# Editing a minibinder against a Mu-like prophage FluMu protein

The target was the Mu-like prophage FluMu N-terminal domain-containing protein from Pseudomonadota.

Target sequence: MIIVTNASDNDIRRAAVTFKPGENKFKTGELSDGKRAQISAHPKLKVVVVEDRPIETKAQPKAQEKKS

Starting minibinder: SMLEDFREMVETKIRIAEAELKESPKKKEIEKFIRGLESLRRETEKLLSIPGYKISEKEMERLEERIDSLFKSLAKSSPKVVEAIIRRLEAQQ

Computed backbone of the complex, before any changes:
């Protein structure tokens, strides 16, 4: 799983992908290598690669709730 | 500016690819990849030299697609090299 965090308040388009503010989750293989390389270089986008298995040590259950 | 950020992104990828070139047996393939990035850098520098030029989102996407093409071409012959380059980029940025 790949998590791309948009640190800005606006949608960002990079490499033909639109990232909403906050976290955007992608399955492994959903982003091509060229897209990953370009996304990782954007100053407002932060890329974290996680294992495909659920990461239990980050034990915030379902932090997908929208921000208040 | 977007175009200056893009140039820096391309320059970073050249440095990472040169580092991989030193360690990989896929010398010709990585050299071709680097030449493609250098060509893209030169095109970007030409655009930056134009007074008052403002790149459109459409033109920026065309430049970004060229990077994607370079990675696709490298992956056809050298998928492990592409993985190594991506890991280096993500670890540094």

Every structure and binding outcome described here was computed, not measured.

## Helices 3 and 4 of the binder

The first candidate combined E61Y in helix 3 with I86V in helix 4, and predicted affinity was essentially unchanged. Glu61 had only grazed the target's Arg13, whereas tyrosine rested against its Ala16. The smaller Val86 still touched target Asp33 but no longer reached Ala37. A small gain may have offset a small loss, and the parent sequence stayed.

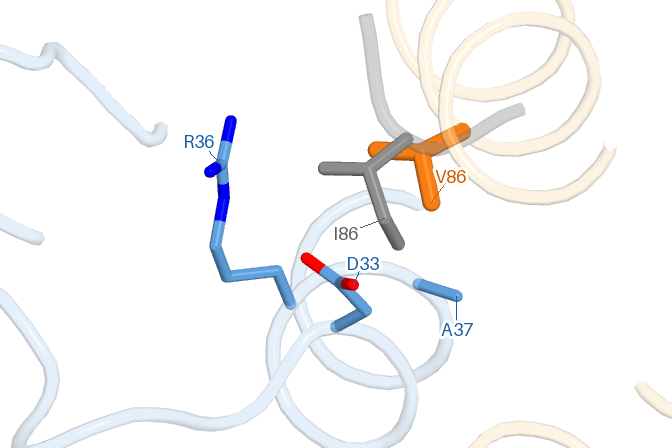
I86V near Asp33, Arg36 and Ala37, with the old side chain in gray, the new one in orange and target residues in blue. The close-ups each come from a single predicted structure, whose polar contacts are dashed; a bond that most other predictions lack is treated as absent in the text.

With V82E and I86S, both in helix 4, predicted binding was weaker. Val82 and Ile86 had lain against the target's Asp33, but the variant could not be placed reliably. Glutamate might repel that aspartate, and serine offers little surface for packing.

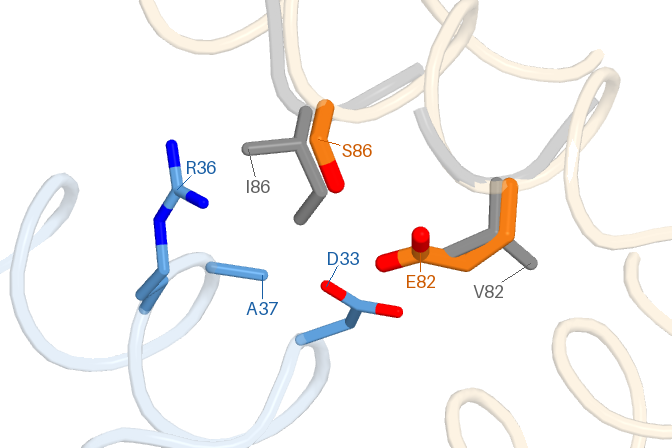
I86S and V82E laid onto the earlier pose, beside target Asp33, Arg36 and Ala37.

Pairing E64Q in helix 3 with L89F in helix 4 was expected to hurt. Glu64 had hydrogen-bonded to the backbone of target Ala15, and Leu89 had covered target Ala37. No dependable complex emerged, so the lost charge and the bulkier ring both remained suspects.

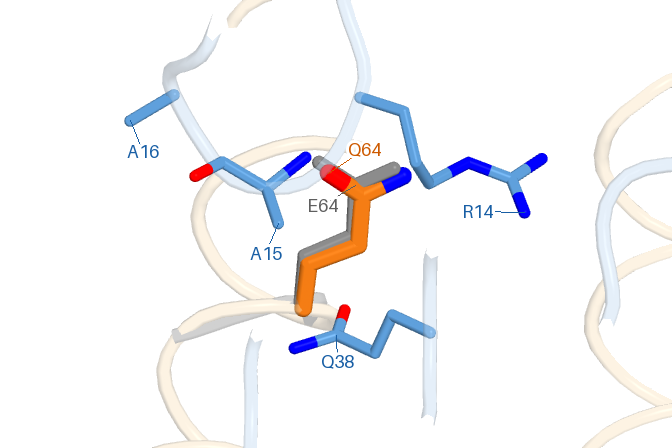
E64Q laid onto the earlier pose, near target Ala15, Ala16 and Gln38.

Predicted affinity was also lower for D68N with E90K. Asp68, in helix 3, had a hydrogen bond to target Ser32, while Glu90, in helix 4, formed a salt bridge with target Arg36. The new binding mode was uncertain, but a lysine facing arginine would plausibly turn attraction into repulsion.

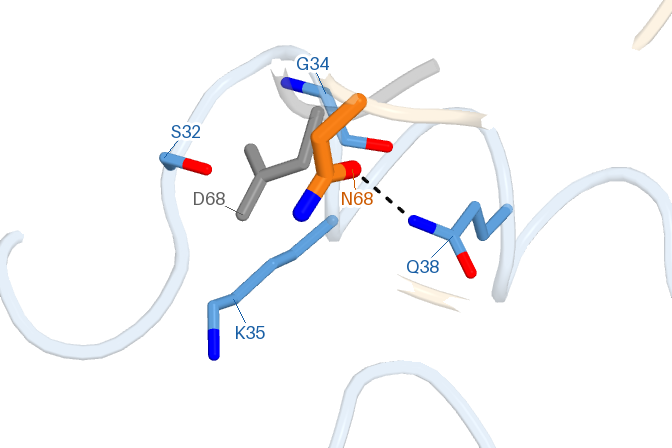
D68N near target Ser32, Gly34 and Lys35.

## Helix 1 and the target's Ala37 and Ala41

The candidate carrying M9Q and E29P was superior by the score and became the parent sequence. In helix 1, Met9 had touched the target's Gln38 and Ala41, and glutamine retained only Ala41. Position 29, in helix 2, had no lasting contact as either residue. The contacts did not explain the gain, though proline could have influenced the binder's own shape.

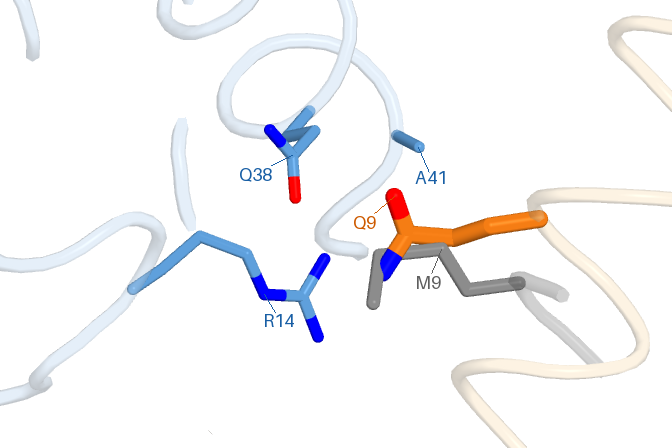
M9Q near target Arg14, Gln38 and Ala41.

K13V in helix 1, together with E57M in helix 3, lowered predicted affinity. The binder's Lys13 had leaned on target Ala37 and hydrogen-bonded to its backbone, whereas valine merely brushed Ala41. Met57 kept glutamate's packing against target Arg13 but could not keep its salt bridge. Valine's short reach or the missing charge pair may have been responsible.

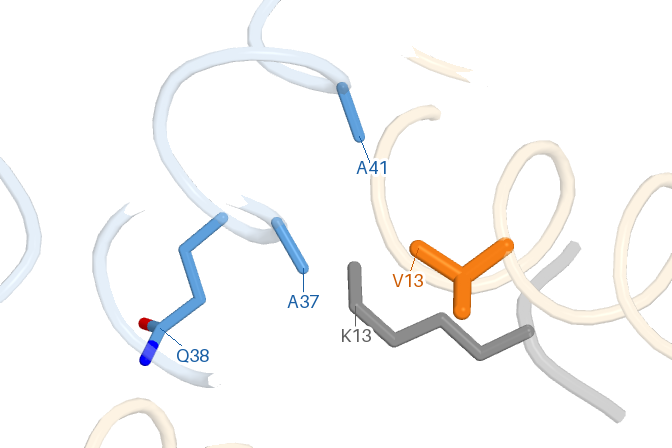
K13V near target Ala37, Gln38 and Ala41.

## Around the target's Asp33 and Gly34

Combining F71A in helix 3 with Q93E at the binder's tail made predicted binding much weaker. Phe71 had spread across target Asp33, Gly34 and Ala37, and Gln93 had hydrogen-bonded to the backbone of target Ser40, Leu45 and Val47. The variant had no trustworthy placement. Alanine cannot cover what a ring does, and glutamate lacks the amide that donates hydrogen bonds, so either edit could have mattered.

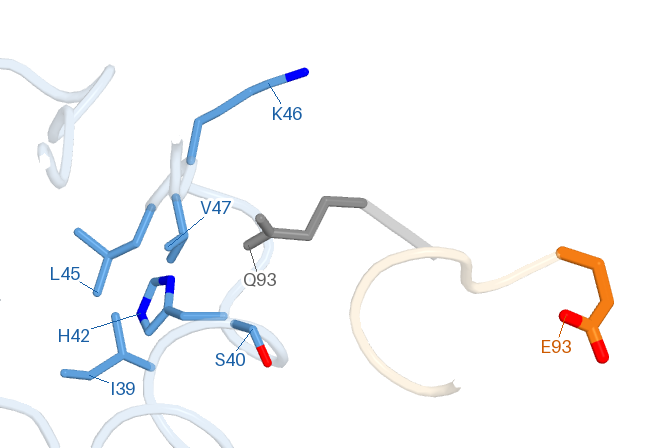
Q93E laid onto the earlier pose, near target Ser40, Leu45 and Val47.

F71L with V82G was far inferior by the score. Both original binder residues had touched target Asp33, and the prediction no longer settled on a convincing complex. Leucine may fit the exposed backbone of target Gly34 less well than a flat ring, while glycine removes a side chain and tends to loosen helices.

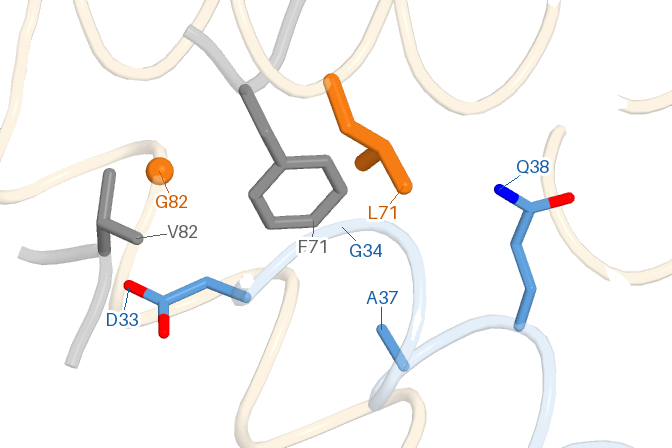
F71L and V82G near target Asp33, Gly34 and Ala37.

The neighboring helix 3 edits I67S and D68Q were expected to hurt badly. Ile67 had nestled against target Gln38, beside Asp68's bond to Ser32. With the new arrangement unresolved, one could only infer that serine supplied too little nonpolar surface, or that glutamine was a poor substitute for a short acid.

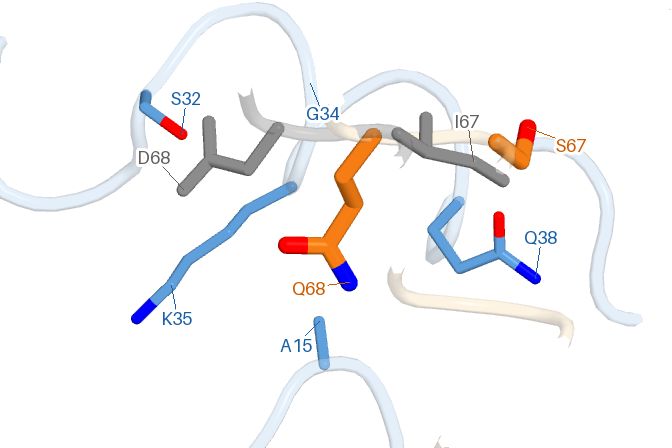
D68Q and I67S near target Ser32, Gly34 and Gln38.

## Helix 1 and the target's Arg14

Q9M and K13L together gave much higher predicted affinity, and both entered the parent sequence. The restored Met9 lay against target Arg14 and Gln38, where glutamine had touched Ala41. Leu13 gave up lysine's hydrogen bond but stayed on target Ala37, and the binder's Asp5 gained a backbone hydrogen bond to Arg14.

Leucine probably suited alanine's small nonpolar surface, reaching it where valine had not and without bringing a charge along. Still, the two edits shared the credit.

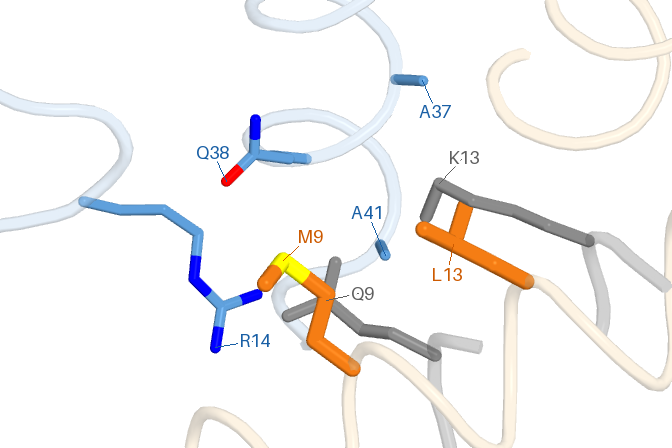
Q9M and K13L near target Arg14, Ala37 and Gln38.

## Along helix 3

Predicted binding became far weaker with E64Q and D68T. Gln64 kept hydrogen bonds to the target's Ala15 and Gln38, but lost glutamate's salt bridge with Arg13, its bond to the Ala16 backbone and its packing. Thr68 bonded to target Gln38 in place of Ser32 and the Gly34 backbone. Carboxylates accept hydrogen bonds strongly, and these neutral replacements apparently could not sustain the same network.

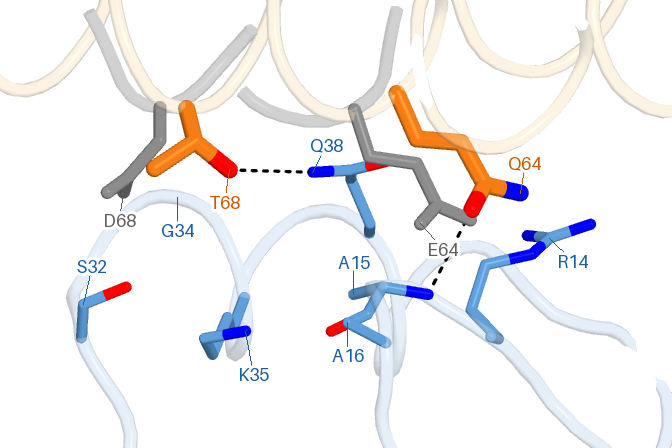
E64Q and D68T near target Ala15, Ala16, Ser32, Gly34 and Gln38.

E61L plus F71H scored about level with the parent sequence and was not kept. Leu61 settled against target Ala16, which glutamate had only skimmed. His71 covered target Gly34 and Ala37 as phenylalanine had, and also reached Asp33. Set beside the alanine and leucine candidates, this suggested that a flat ring mattered more than pure hydrophobicity.

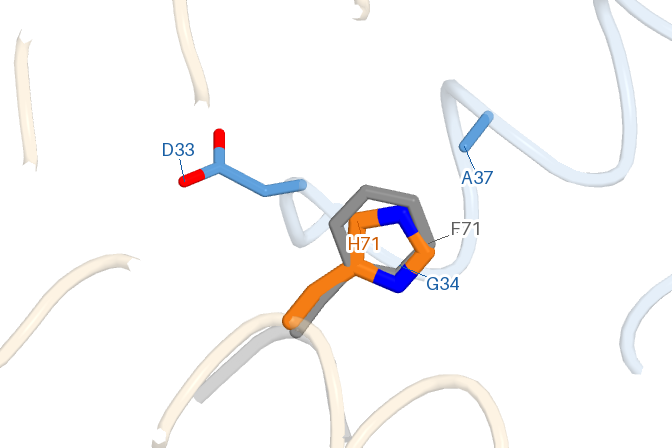
F71H near target Asp33, Gly34 and Ala37.

For M60L with I67V, predicted binding was stronger, and the pair was carried forward. Met60 had been marginally in touch with target Arg13, and leucine made no persistent contact. Val67 preserved the packing on target Gln38, while the binder's Glu61 now rested on Ala16. Slightly smaller nonpolar side chains may have let the helix seat better, but neither edit was tested alone.

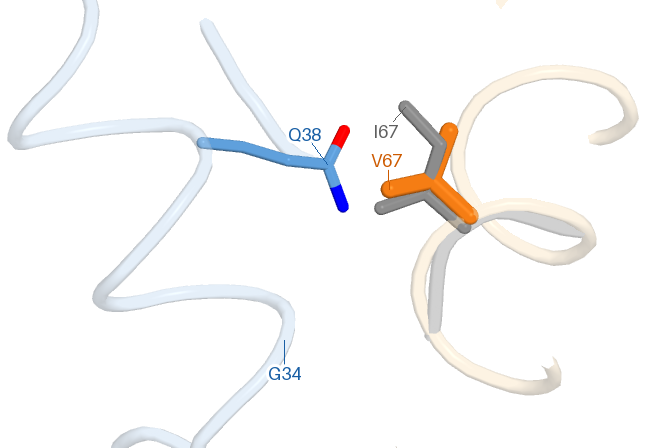
I67V near target Gly34 and Gln38.

## The binder's surface beyond the contact patch

K32R in helix 2 and K80E in helix 4 left predicted affinity much as it was. Neither position engaged the target consistently before or after, which probably explained why even a charge reversal was tolerated. The parent sequence was retained.

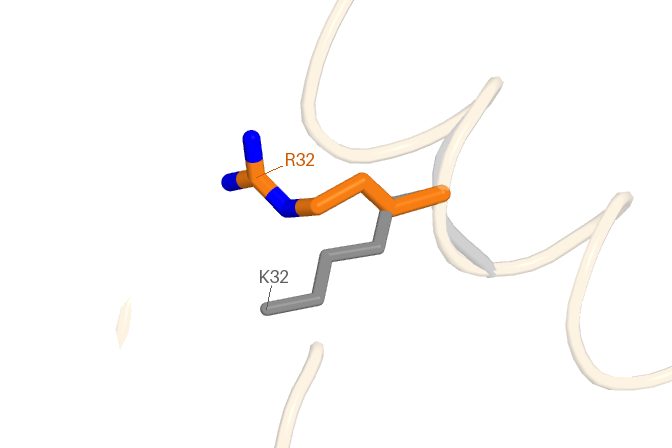
K32R, with no target residue close enough to draw.

The next candidate, L21K in helix 1 with K28R in helix 2, was comparable by the score and was set aside. Old and new side chains alike lacked stable contact with the target.

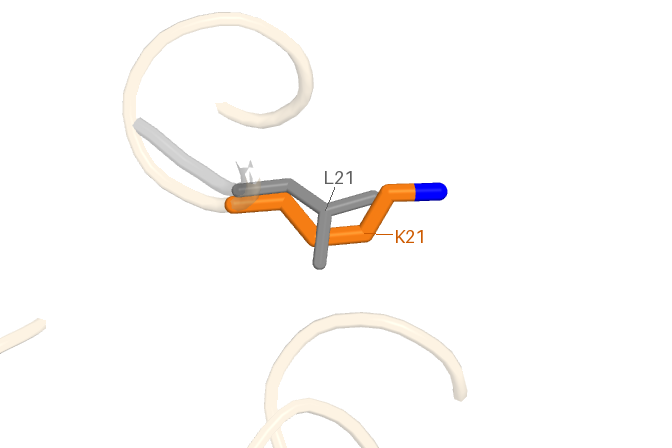
L21K, with no target residue within drawing range.

Introducing E4M in helix 1 and E65K in helix 3 was expected neither to help nor to hurt, so the parent sequence stood. Position 65 adjoins the binder's Glu64, but consecutive helical residues point in different directions, and neither edited site held a contact with the target.

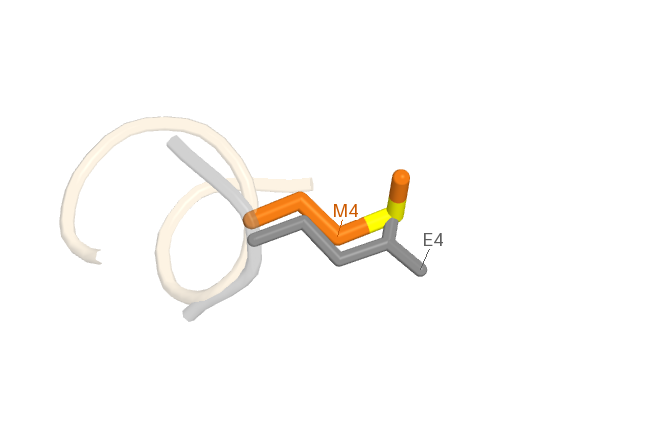
E4M, with no target residue near enough to show.

## The target's Ala15 and Asp33

With E64L and I86Y, predicted affinity was far lower. Leu64 touched target Ala15 and Gly34, but its side chain could not reproduce glutamate's hydrogen bonds to the Ala15 and Ala16 backbone. Tyr86 added a hydrogen bond to target Asp33 and packing on Arg36. The binder shifted, however, separating its Met9, Thr12 and Val67 from target Arg14, Ala41 and Gln38, respectively. The new contacts seemingly could not compensate for a lost anchor, a crowding ring, or both.

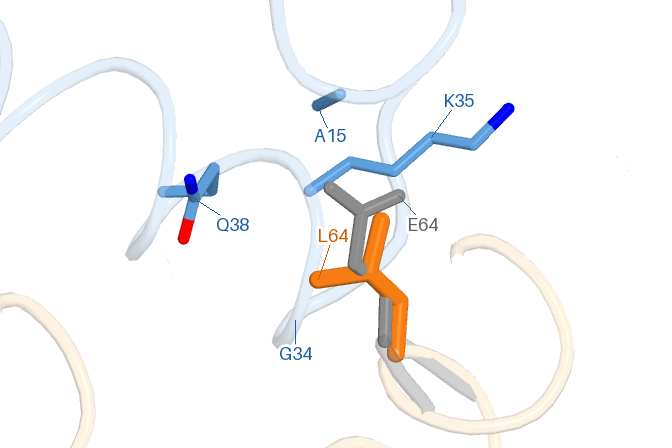
E64L near target Ala15, Gly34 and Gln38, with the old binder laid onto the new pose.

## Helix 2

Combining K32R with F33M made no appreciable difference to predicted binding, and neither was adopted. These binder positions had no regular contact with the target in either version, consistent with helix 2 lying outside the interface.

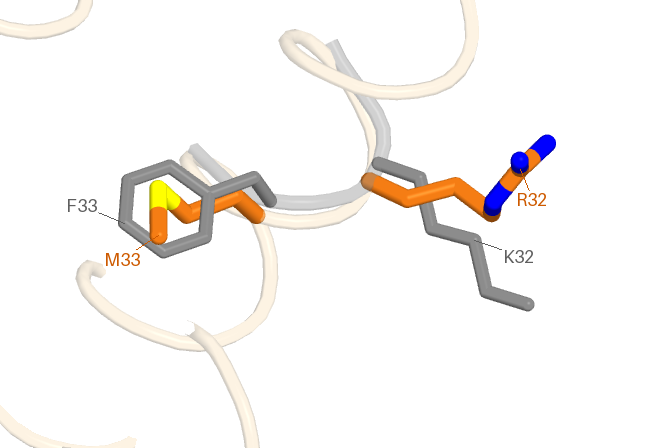
K32R and F33M, with no target residue close enough to draw.

## What this target wants from a binder

The best design differed from the start by K13L, E29P, M60L and I67V. Its predicted binding was much stronger, and its interface was modelled with confidence.

Final sequence: SMLEDFREMVETLIRIAEAELKESPKKKPIEKFIRGLESLRRETEKLLSIPGYKISEKELERLEERVDSLFKSLAKSSPKVVEAIIRRLEAQQ

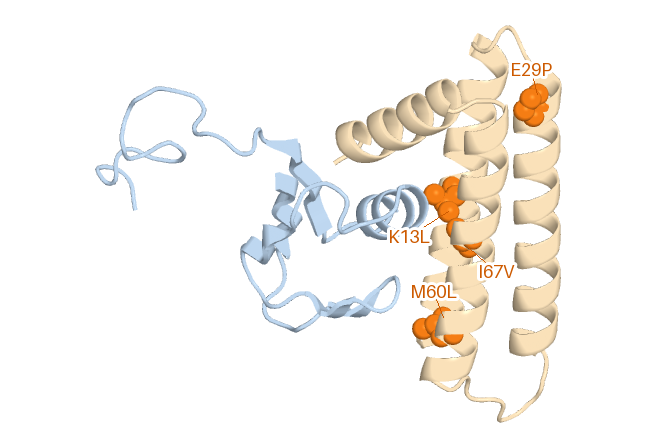
The final complex, with the target in pale blue, the binder in pale orange and side chains that differ from the start as orange spheres.

Because edits came in pairs, the lessons for single positions were inferences. The predictions favored acids at binder positions 64 and 68: Glu64 for the backbone of target Ala15 and Ala16, and Asp68 for target Ser32 and Gly34. Every candidate that replaced either fared worse. They also favored keeping Glu57 and Glu90 opposite the target's Arg13 and Arg36.

Along the target's helix, the predictions favored nonpolar packing: binder Leu13 and Leu89 on Ala37, Met9 and Val67 on Gln38, and Val82 and Ile86 on Asp33. Position 71 appeared to need a flat ring, phenylalanine or histidine, over target Gly34, while position 61 and the sites tested away from the interface were more forgiving.

The changes to avoid, by these predictions, were neutralizing or reversing the four acids, stripping packing residues down to glycine, alanine or serine, placing an acid against target Asp33, and possibly adding bulky rings at binder positions 86 and 89.